Side-chain changes in a minibinder against a Salinivibrio DUF4123 protein

The target is a DUF4123 domain-containing protein from Salinivibrio.

Target sequence: MSEYRYAVVDRAVVPHILSLADDHEAASWCVFQPPVDDAFAQVAPYLVELPPALEDYLQTRREPWGFIFTTEQPAKVVLNHLRALLSVYKEGNPAPIFCRYYDPRIIWALLDACKVAQQYYVFGPMTAIQTVYPQAREMALTPIKVHRPLTELVLSDKQYQAVLDQCMVNLKQDVQEILQALPTPASDGDPDRGVFADTLVTQLTQWGVTVVTDIKTIASLCVSHNVSDWEALPAAWHAELSHSQLPGSYRVKTLVAKLGGQHEL

Starting binder sequence: KKLSRKDIRRIMSALKQAFPNVVPHGEPIFEIVYETLKKFKDKSPEQQLDYVEEKLSPYFPFSNNYKFFQIVFKSLKRIIFRYRKLF

Computed backbone of the complex, before any changes:
Amino acid sequence: MSEYRYAVVDRAVVPHILSLADDHEAASWCVFQPPVDDAFAQVAPYLVELPPALEDYLQTRREPWGFIFTTEQPAKVVLNHLRALLSVYKEGNPAPIFCRYYDPRIIWALLDACKVAQQYYVFGPMTAIQTVYPQAREMALTPIKVHRPLTELVLSDKQYQAVLDQCMVNLKQDVQEILQALPTPASDGDPDRGVFADTLVTQLTQWGVTVVTDIKTIASLCVSHNVSDWEALPAAWHAELSHSQLPGSYRVKTLVAKLGGQHEL
Amino acid sequence: KKLSRKDIRRIMSALKQAFPNVVPHGEPIFEIVYETLKKFKDKSPEQQLDYVEEKLSPYFPFSNNYKFFQIVFKSLKRIIFRYRKLF
């Protein structure tokens, strides 16, 4: 099948993607609708033509940088579709939610939750989608004439929850990776950083600390203060974080200030 | 004391300029910012941002990349600093 190959690349993950595309004479377009503030452009997904050398580079990266796709349609058609996919709806809510579908862990969670008609909407002009991270996965849809094609993606409560559940799995894995910096015990056992990460994320969300950056900040504090499991959590941290009267972000900032630490990006 | 329609338009325009079309803006973001600035006008701009962050996070449910969130909230912080005195 002779088709055009493109990538959707998260510039927040591959900051030099524009200079790389330029070096390979590959056209690129910001997926965010112009005009785009420079700060947002630096963290935007980009549609990039995919010559073989650029594809080889992206295939070697071990990061959630985006996905590769094929299409028989012009770049303008695909770009319009990619822009539309950034807005998704939850059933019963008229306000759109921002969908980072270009995260390779999100696109599959979304497609797995979708019904067939919704999968055709997500693909739109794309004929095959391929990801590299965390492991190779591919899906193709045979182009068909859809009698009443969807004009937006509306997730049922069950579909929305399924994608959220995968995002929670991803968050727990990210927290586990942060916690790997804790010292290994003198015994030869593998510390179960997965159990600690799971407990930490679960308990923080129950306390109303729900913002991803706040949860990762607490994980980083555990590393810097040698808090190696949930039972080792200092009583002062427990008291500050469990106070349900205040926003979770306020509680995390207060704890950071009490510890005299600097908040890293 | 209520904001004038002109002031409401200015805040709405600033929110639209600070966010790409893909971030939920307009009435939901404006309502969150407006209610925060009105209800918590005795709080610091940093504390007001914390309330906005918590209320806004359901509109970004599928994100593990906190660089994007930092850009969103940096833009909101500038809007809060500029317009809080109207309240």

All structures and binding effects described here are predicted by computation, not measured in a laboratory.

The first mutant is E53K, and its predicted binding is much stronger. Glu53, in binder helix 3, lies against target Val211 and near the negatively charged target Asp214. Lysine only grazes target Val211 and Ser249, so relief of charge repulsion is a likelier cause than better packing. New hydrogen bonds also link binder Asn64, Tyr66 and the Glu46 backbone to target Asp174, Thr217 and Lys253, respectively. This becomes the working design.

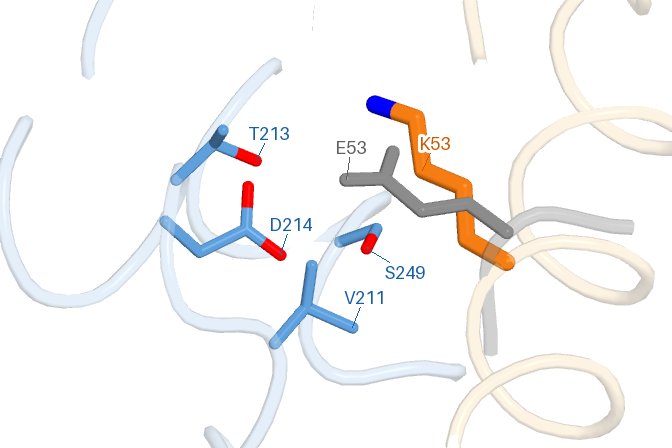
E53K, with the old side chain in gray, the new one in orange, and target Val211, Thr213, Asp214 and Ser249 in blue. Dashes in these pictures mark polar contacts in a single prediction; the description keeps to bonds found in a majority of the models.

K67L leaves predicted binding about the same. In helix 4, leucine keeps the lysine's contact with target Ala12 and adds target Val43, but binder Phe69 leaves target Thr213. The gain and loss may cancel, and Lys67 stays.

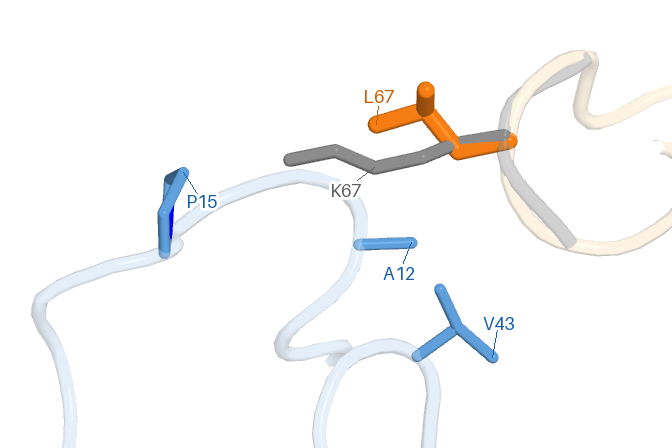
K67L beside target Ala12, Pro15 and Val43.

P28L is inferior by the score and is dropped. This helix 2 position only brushes target Ala95, plus Pro96 after the replacement. Binder Tyr66 and Phe69 lose contacts elsewhere, so the proline may help shape the binder, but the local contacts do not explain the result.

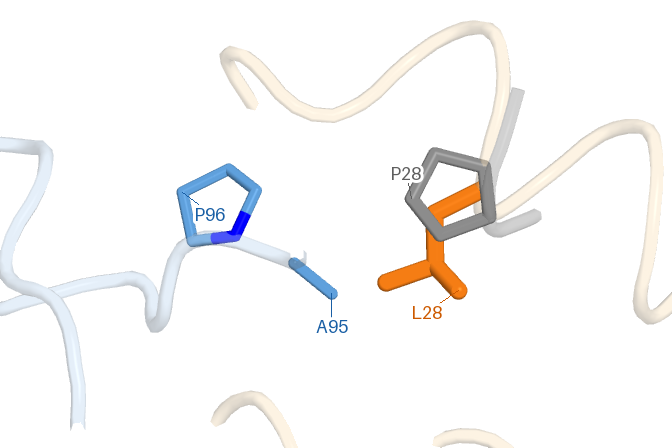
P28L near target Ala95 and Pro96.

F60W+K67Y+F73H is expected to reduce affinity sharply. Binder loop residue 60 still rests on target Phe98, but Tyr67 gives up target Ala12, and His73 in helix 4 makes only faint contact with target Val211 and Thr213, where phenylalanine sits firmly. The more polar ring may suit that patch poorly, though the three effects cannot be separated.

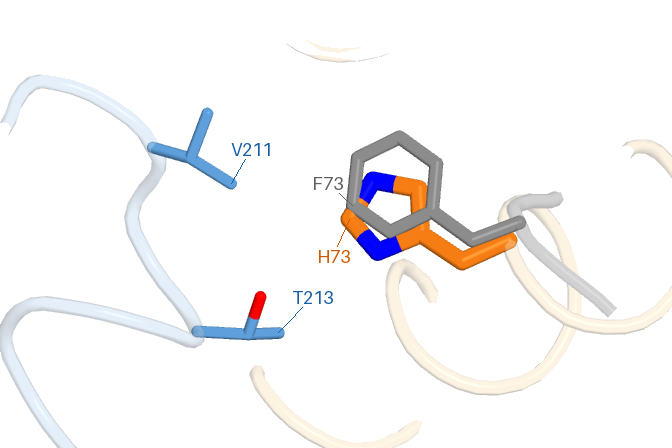
F73H with target Val211 and Thr213.

With D50Y, predicted binding is weaker. Asp50 in helix 3 forms a salt bridge with target Lys253. Tyrosine covers more of the target, reaching Leu265 and hydrogen bonding to His263, but cannot supply the charge. The ion pair appears to be worth more than the added surface.

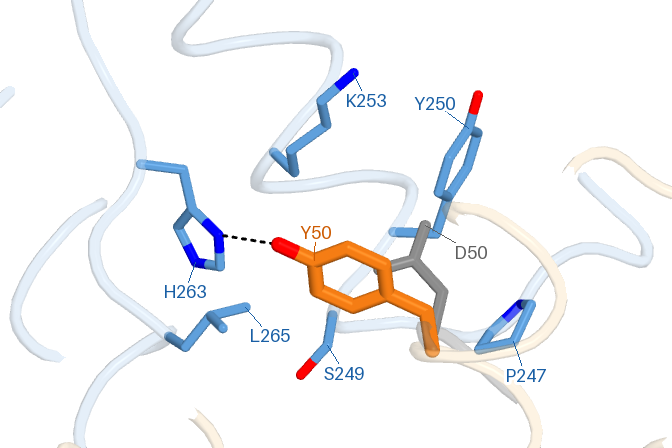
D50Y among target Pro247, Tyr250, Lys253, His263 and Leu265.

N21H+F62W+F68L is far inferior to the working design by the score. Binder Phe62 reaches from a loop into a hydrophobic target pocket that includes Ile97, Leu155, Tyr160, Val163, Leu164 and Cys167. Tryptophan picks up target Val88 and Leu110 but loses Ile97 and Leu164, suggesting that the larger ring must sit differently. Binder His21 retains a hydrogen bond to the target Gln33 backbone, and binder Leu68 still meets target Phe40 and Phe98. No single replacement can be blamed.

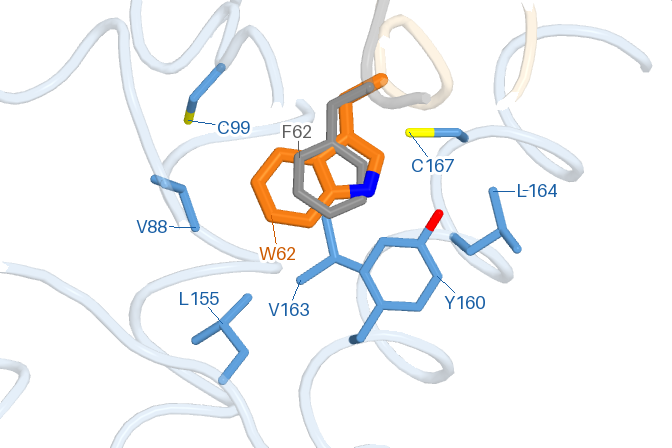
F62W with target Val88, Leu155, Tyr160, Val163, Leu164 and Cys167.

Q17K+S44T+D50A weakens predicted binding. Binder positions 17 and 44 make no lasting target contact before or after. Ala50 remains against target Pro247 and Tyr250 but loses the salt bridge to Lys253. That is the likeliest cause and agrees with D50Y, although this mutant does not isolate it.

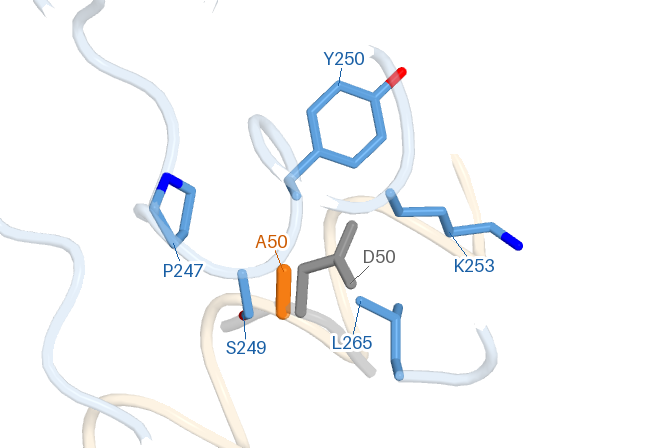
D50A beside target Pro247, Ser249, Tyr250 and Lys253.

D50Y+S63I+F68D is expected to reduce affinity. Tyr50 again trades its salt bridge for wider contact, while binder loop residue 63 stays against target Arg100. In helix 4, Asp68 gains a salt bridge to that arginine but gives up the aromatic contacts with target Phe40 and Phe98. Since D50Y is unfavorable alone, the effect of the other two is uncertain.

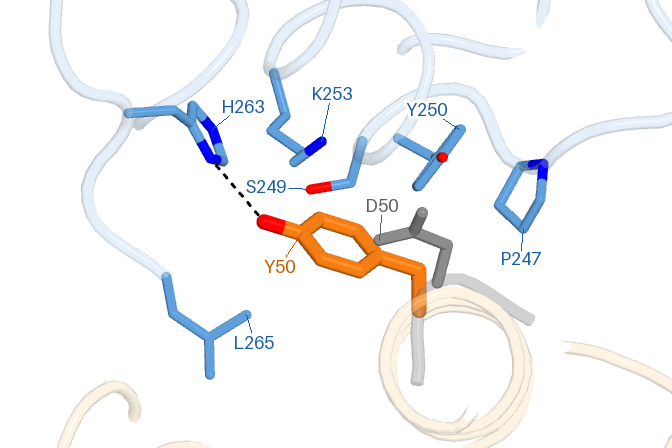
D50Y with target Ser249, Tyr250, Lys253 and His263.

A18G+F19L+V22T comes out inferior by the score. Binder Leu19 has much less contact with target Phe40 than phenylalanine does, although binder Thr22 adds target Phe32 and Leu86 to its contact with Phe98. Lost aromatic packing could be responsible, as could a flexible glycine in helix 1. The working design still carries only E53K.

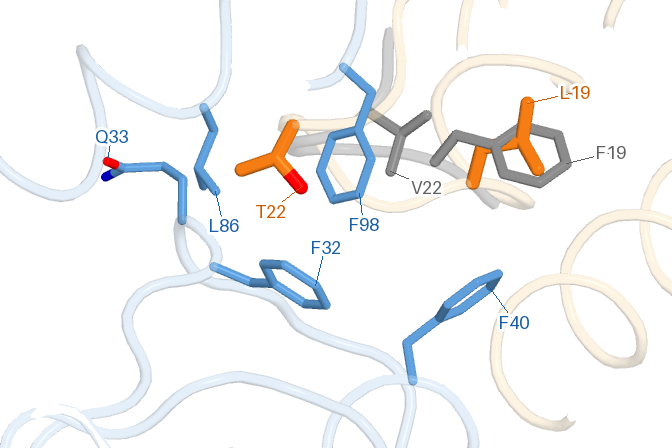
V22T and F19L near target Phe32, Phe40, Leu86 and Phe98.

N65S makes predicted binding stronger. Asn65, in the loop before helix 4, loosely contacts target Asp10, Ala12, Val13, Arg100 and Lys216. Serine only skims Arg100, and binder Lys67 gains a hydrogen bond to the target Ala12 backbone. A smaller side chain may let this segment settle better, even though binder Tyr66 loses its hydrogen bond to target Thr217. N65S joins the working design.

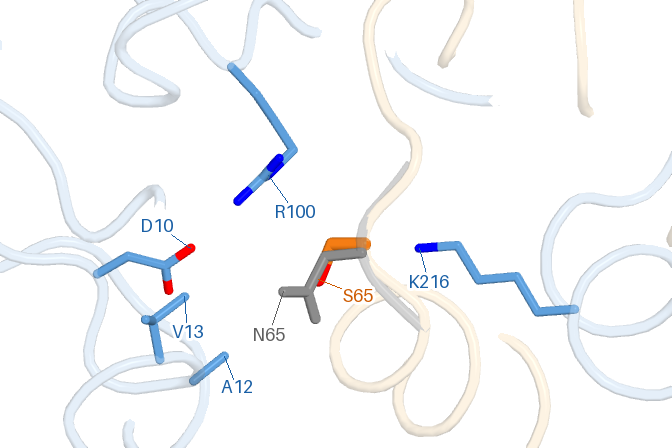
N65S among target Asp10, Ala12, Val13, Arg100 and Lys216.

For Q47N+S65E+K67P, predicted binding is much weaker. Binder residue 47 still meets target Tyr250, but Glu65 finds no stable partner, and Pro67 cannot donate the hydrogen bond to target Ala12. Binder Asn64 and Tyr66 also lose their hold on target Lys216. Proline may distort the start of helix 4, and glutamate may be unwelcome near target Asp10, but neither is tested alone.

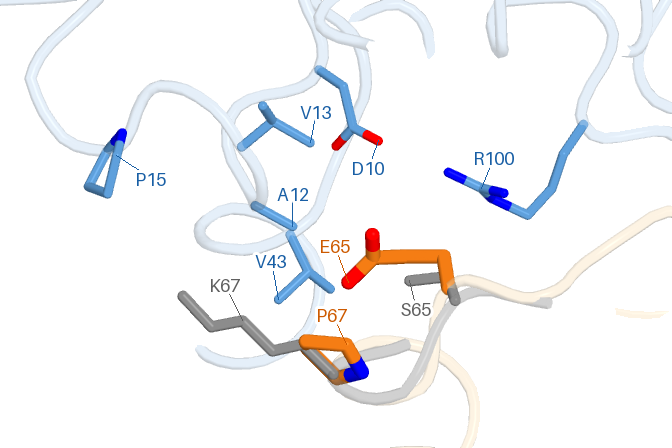
S65E and K67P near target Asp10, Ala12, Val43 and Arg100.

P61A is essentially level with the working design by the score. The loop proline lies against target Ile97 and Tyr160, whereas alanine touches them only lightly. Contacts gained elsewhere, such as binder Phe68 with target Phe32, may compensate. The replacement is not kept.

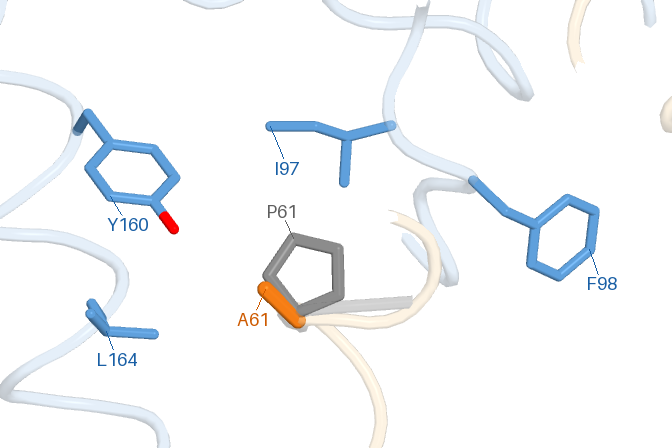
P61A with target Ile97, Phe98, Tyr160 and Leu164.

F60M+F62L+I71Q lowers the expected affinity. Met60 has little contact with target Phe98, and Leu62 occupies the hydrophobic pocket without reaching target Ile106 or Leu155. Gln71 keeps the isoleucine's target neighbors, Ala39, Phe40 and Val43, but brings a polar amide to a nonpolar patch. Each plausibly erodes the hydrophobic fit, in unknown proportions.

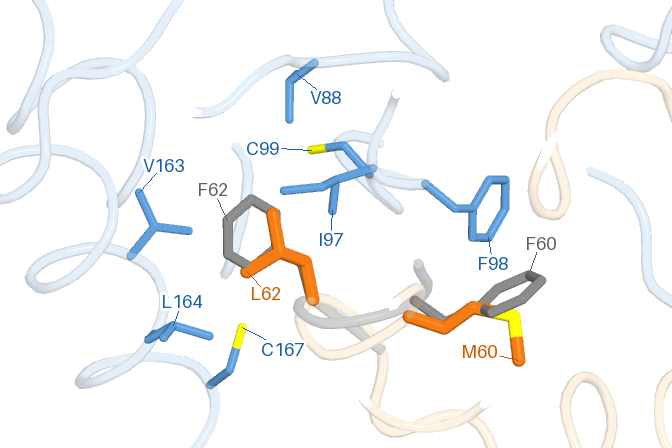
F62L and F60M beside target Ile97, Phe98, Val163, Leu164 and Cys167.

By the score, P24M+K53Y+F73D is far inferior. Met24 loses the proline's slight contact with target Pro96. Tyr53 rests on target Val211 but removes the positive charge, and Asp73 abandons the phenylalanine's contacts with target Val211 and Leu265. Both mutants that put a polar residue at binder position 73 fare very poorly, which suggests a hydrophobic preference without proving one.

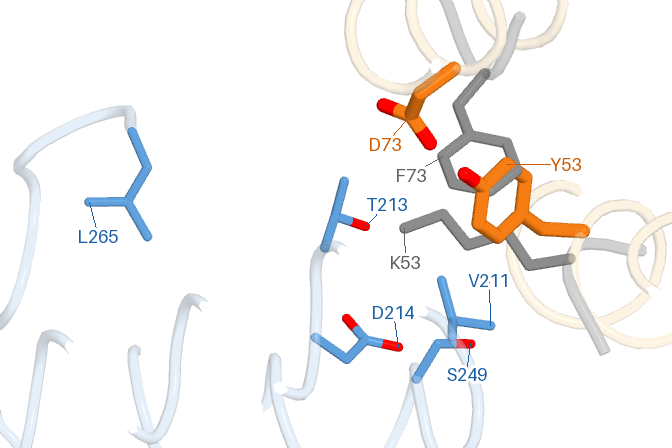
K53Y and F73D with target Val211, Thr213, Asp214 and Leu265.

Q70S makes no appreciable difference to predicted binding. Both side chains at this helix 4 position merely graze target Thr213 and Leu265, so there seems little to gain or lose. Gln70 stays.

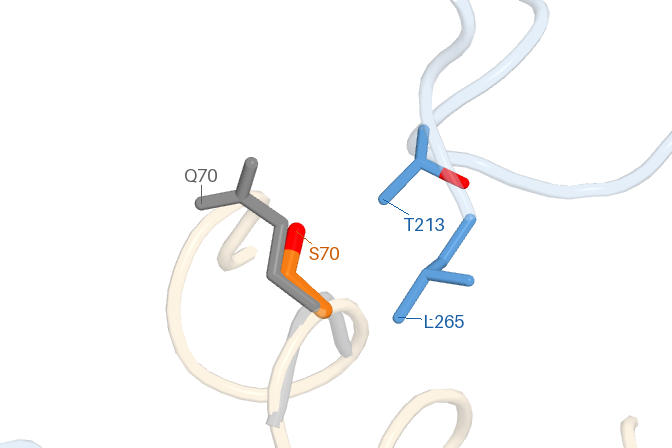
Q70S near target Thr213 and Leu265.

Q47L+S57Q+Y59H, all in helix 3, is expected to enhance affinity. Leu47 keeps target Tyr250 and adds Pro247, both suitable partners for a nonpolar side chain. Where Ser57 has no lasting contact, the longer glutamine reaches target Val211 and Val212 and hydrogen bonds to the Val212 backbone. His59 loses the backbone hydrogen bond between Tyr59 and target Phe98. The gains at 47 and 57 plausibly outweigh this, but the credit belongs to the set, and all three are carried forward.

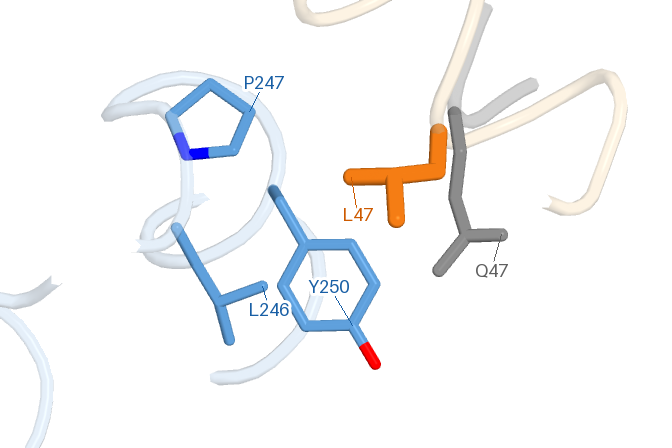
Q47L beside target Leu246, Pro247 and Tyr250.

The best design overall is E53K+N65S+Q47L+S57Q+Y59H. Its predicted binding is far stronger than that of the starting binder, and its interface is modelled with confidence.

Final binder sequence: KKLSRKDIRRIMSALKQAFPNVVPHGEPIFEIVYETLKKFKDKSPELQLDYVKEKLQPHFPFSNSYKFFQIVFKSLKRIIFRYRKLF

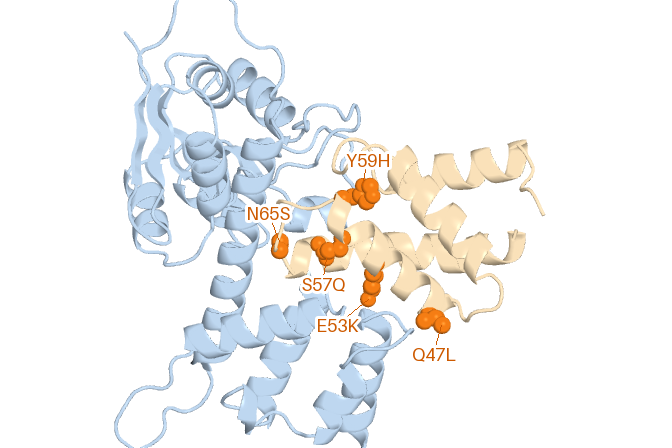
The whole final complex, with the target in pale blue, the binder in pale orange, and side chains that differ from the start as orange spheres.

The predictions favor a binder that keeps its hydrophobic anchors. Binder Phe62 fills the target pocket around Ile97, Tyr160 and Leu164. Binder Phe19, Phe60, Phe68 and Ile71 cover target Phe40 and Phe98, while binder Phe69 and Phe73 meet target Val212 and Val211. Support for these comes from contacts and combined replacements, so their individual importance is less certain.

Single replacements give clearer preferences: lysine over glutamate at binder position 53, near target Asp214; aspartate at 50, opposite target Lys253; and a small serine over asparagine at 65. Nonpolar Leu47 and hydrogen-bonding Gln57 are favored in the binder as a set with His59, while positions 61, 67 and 70 tolerate alanine, leucine and serine, respectively. The predictions argue against an acid at 53 or trading away the Asp50 salt bridge and, more tentatively, against resizing Phe62, making the hydrophobic anchors polar, or placing proline early in helix 4.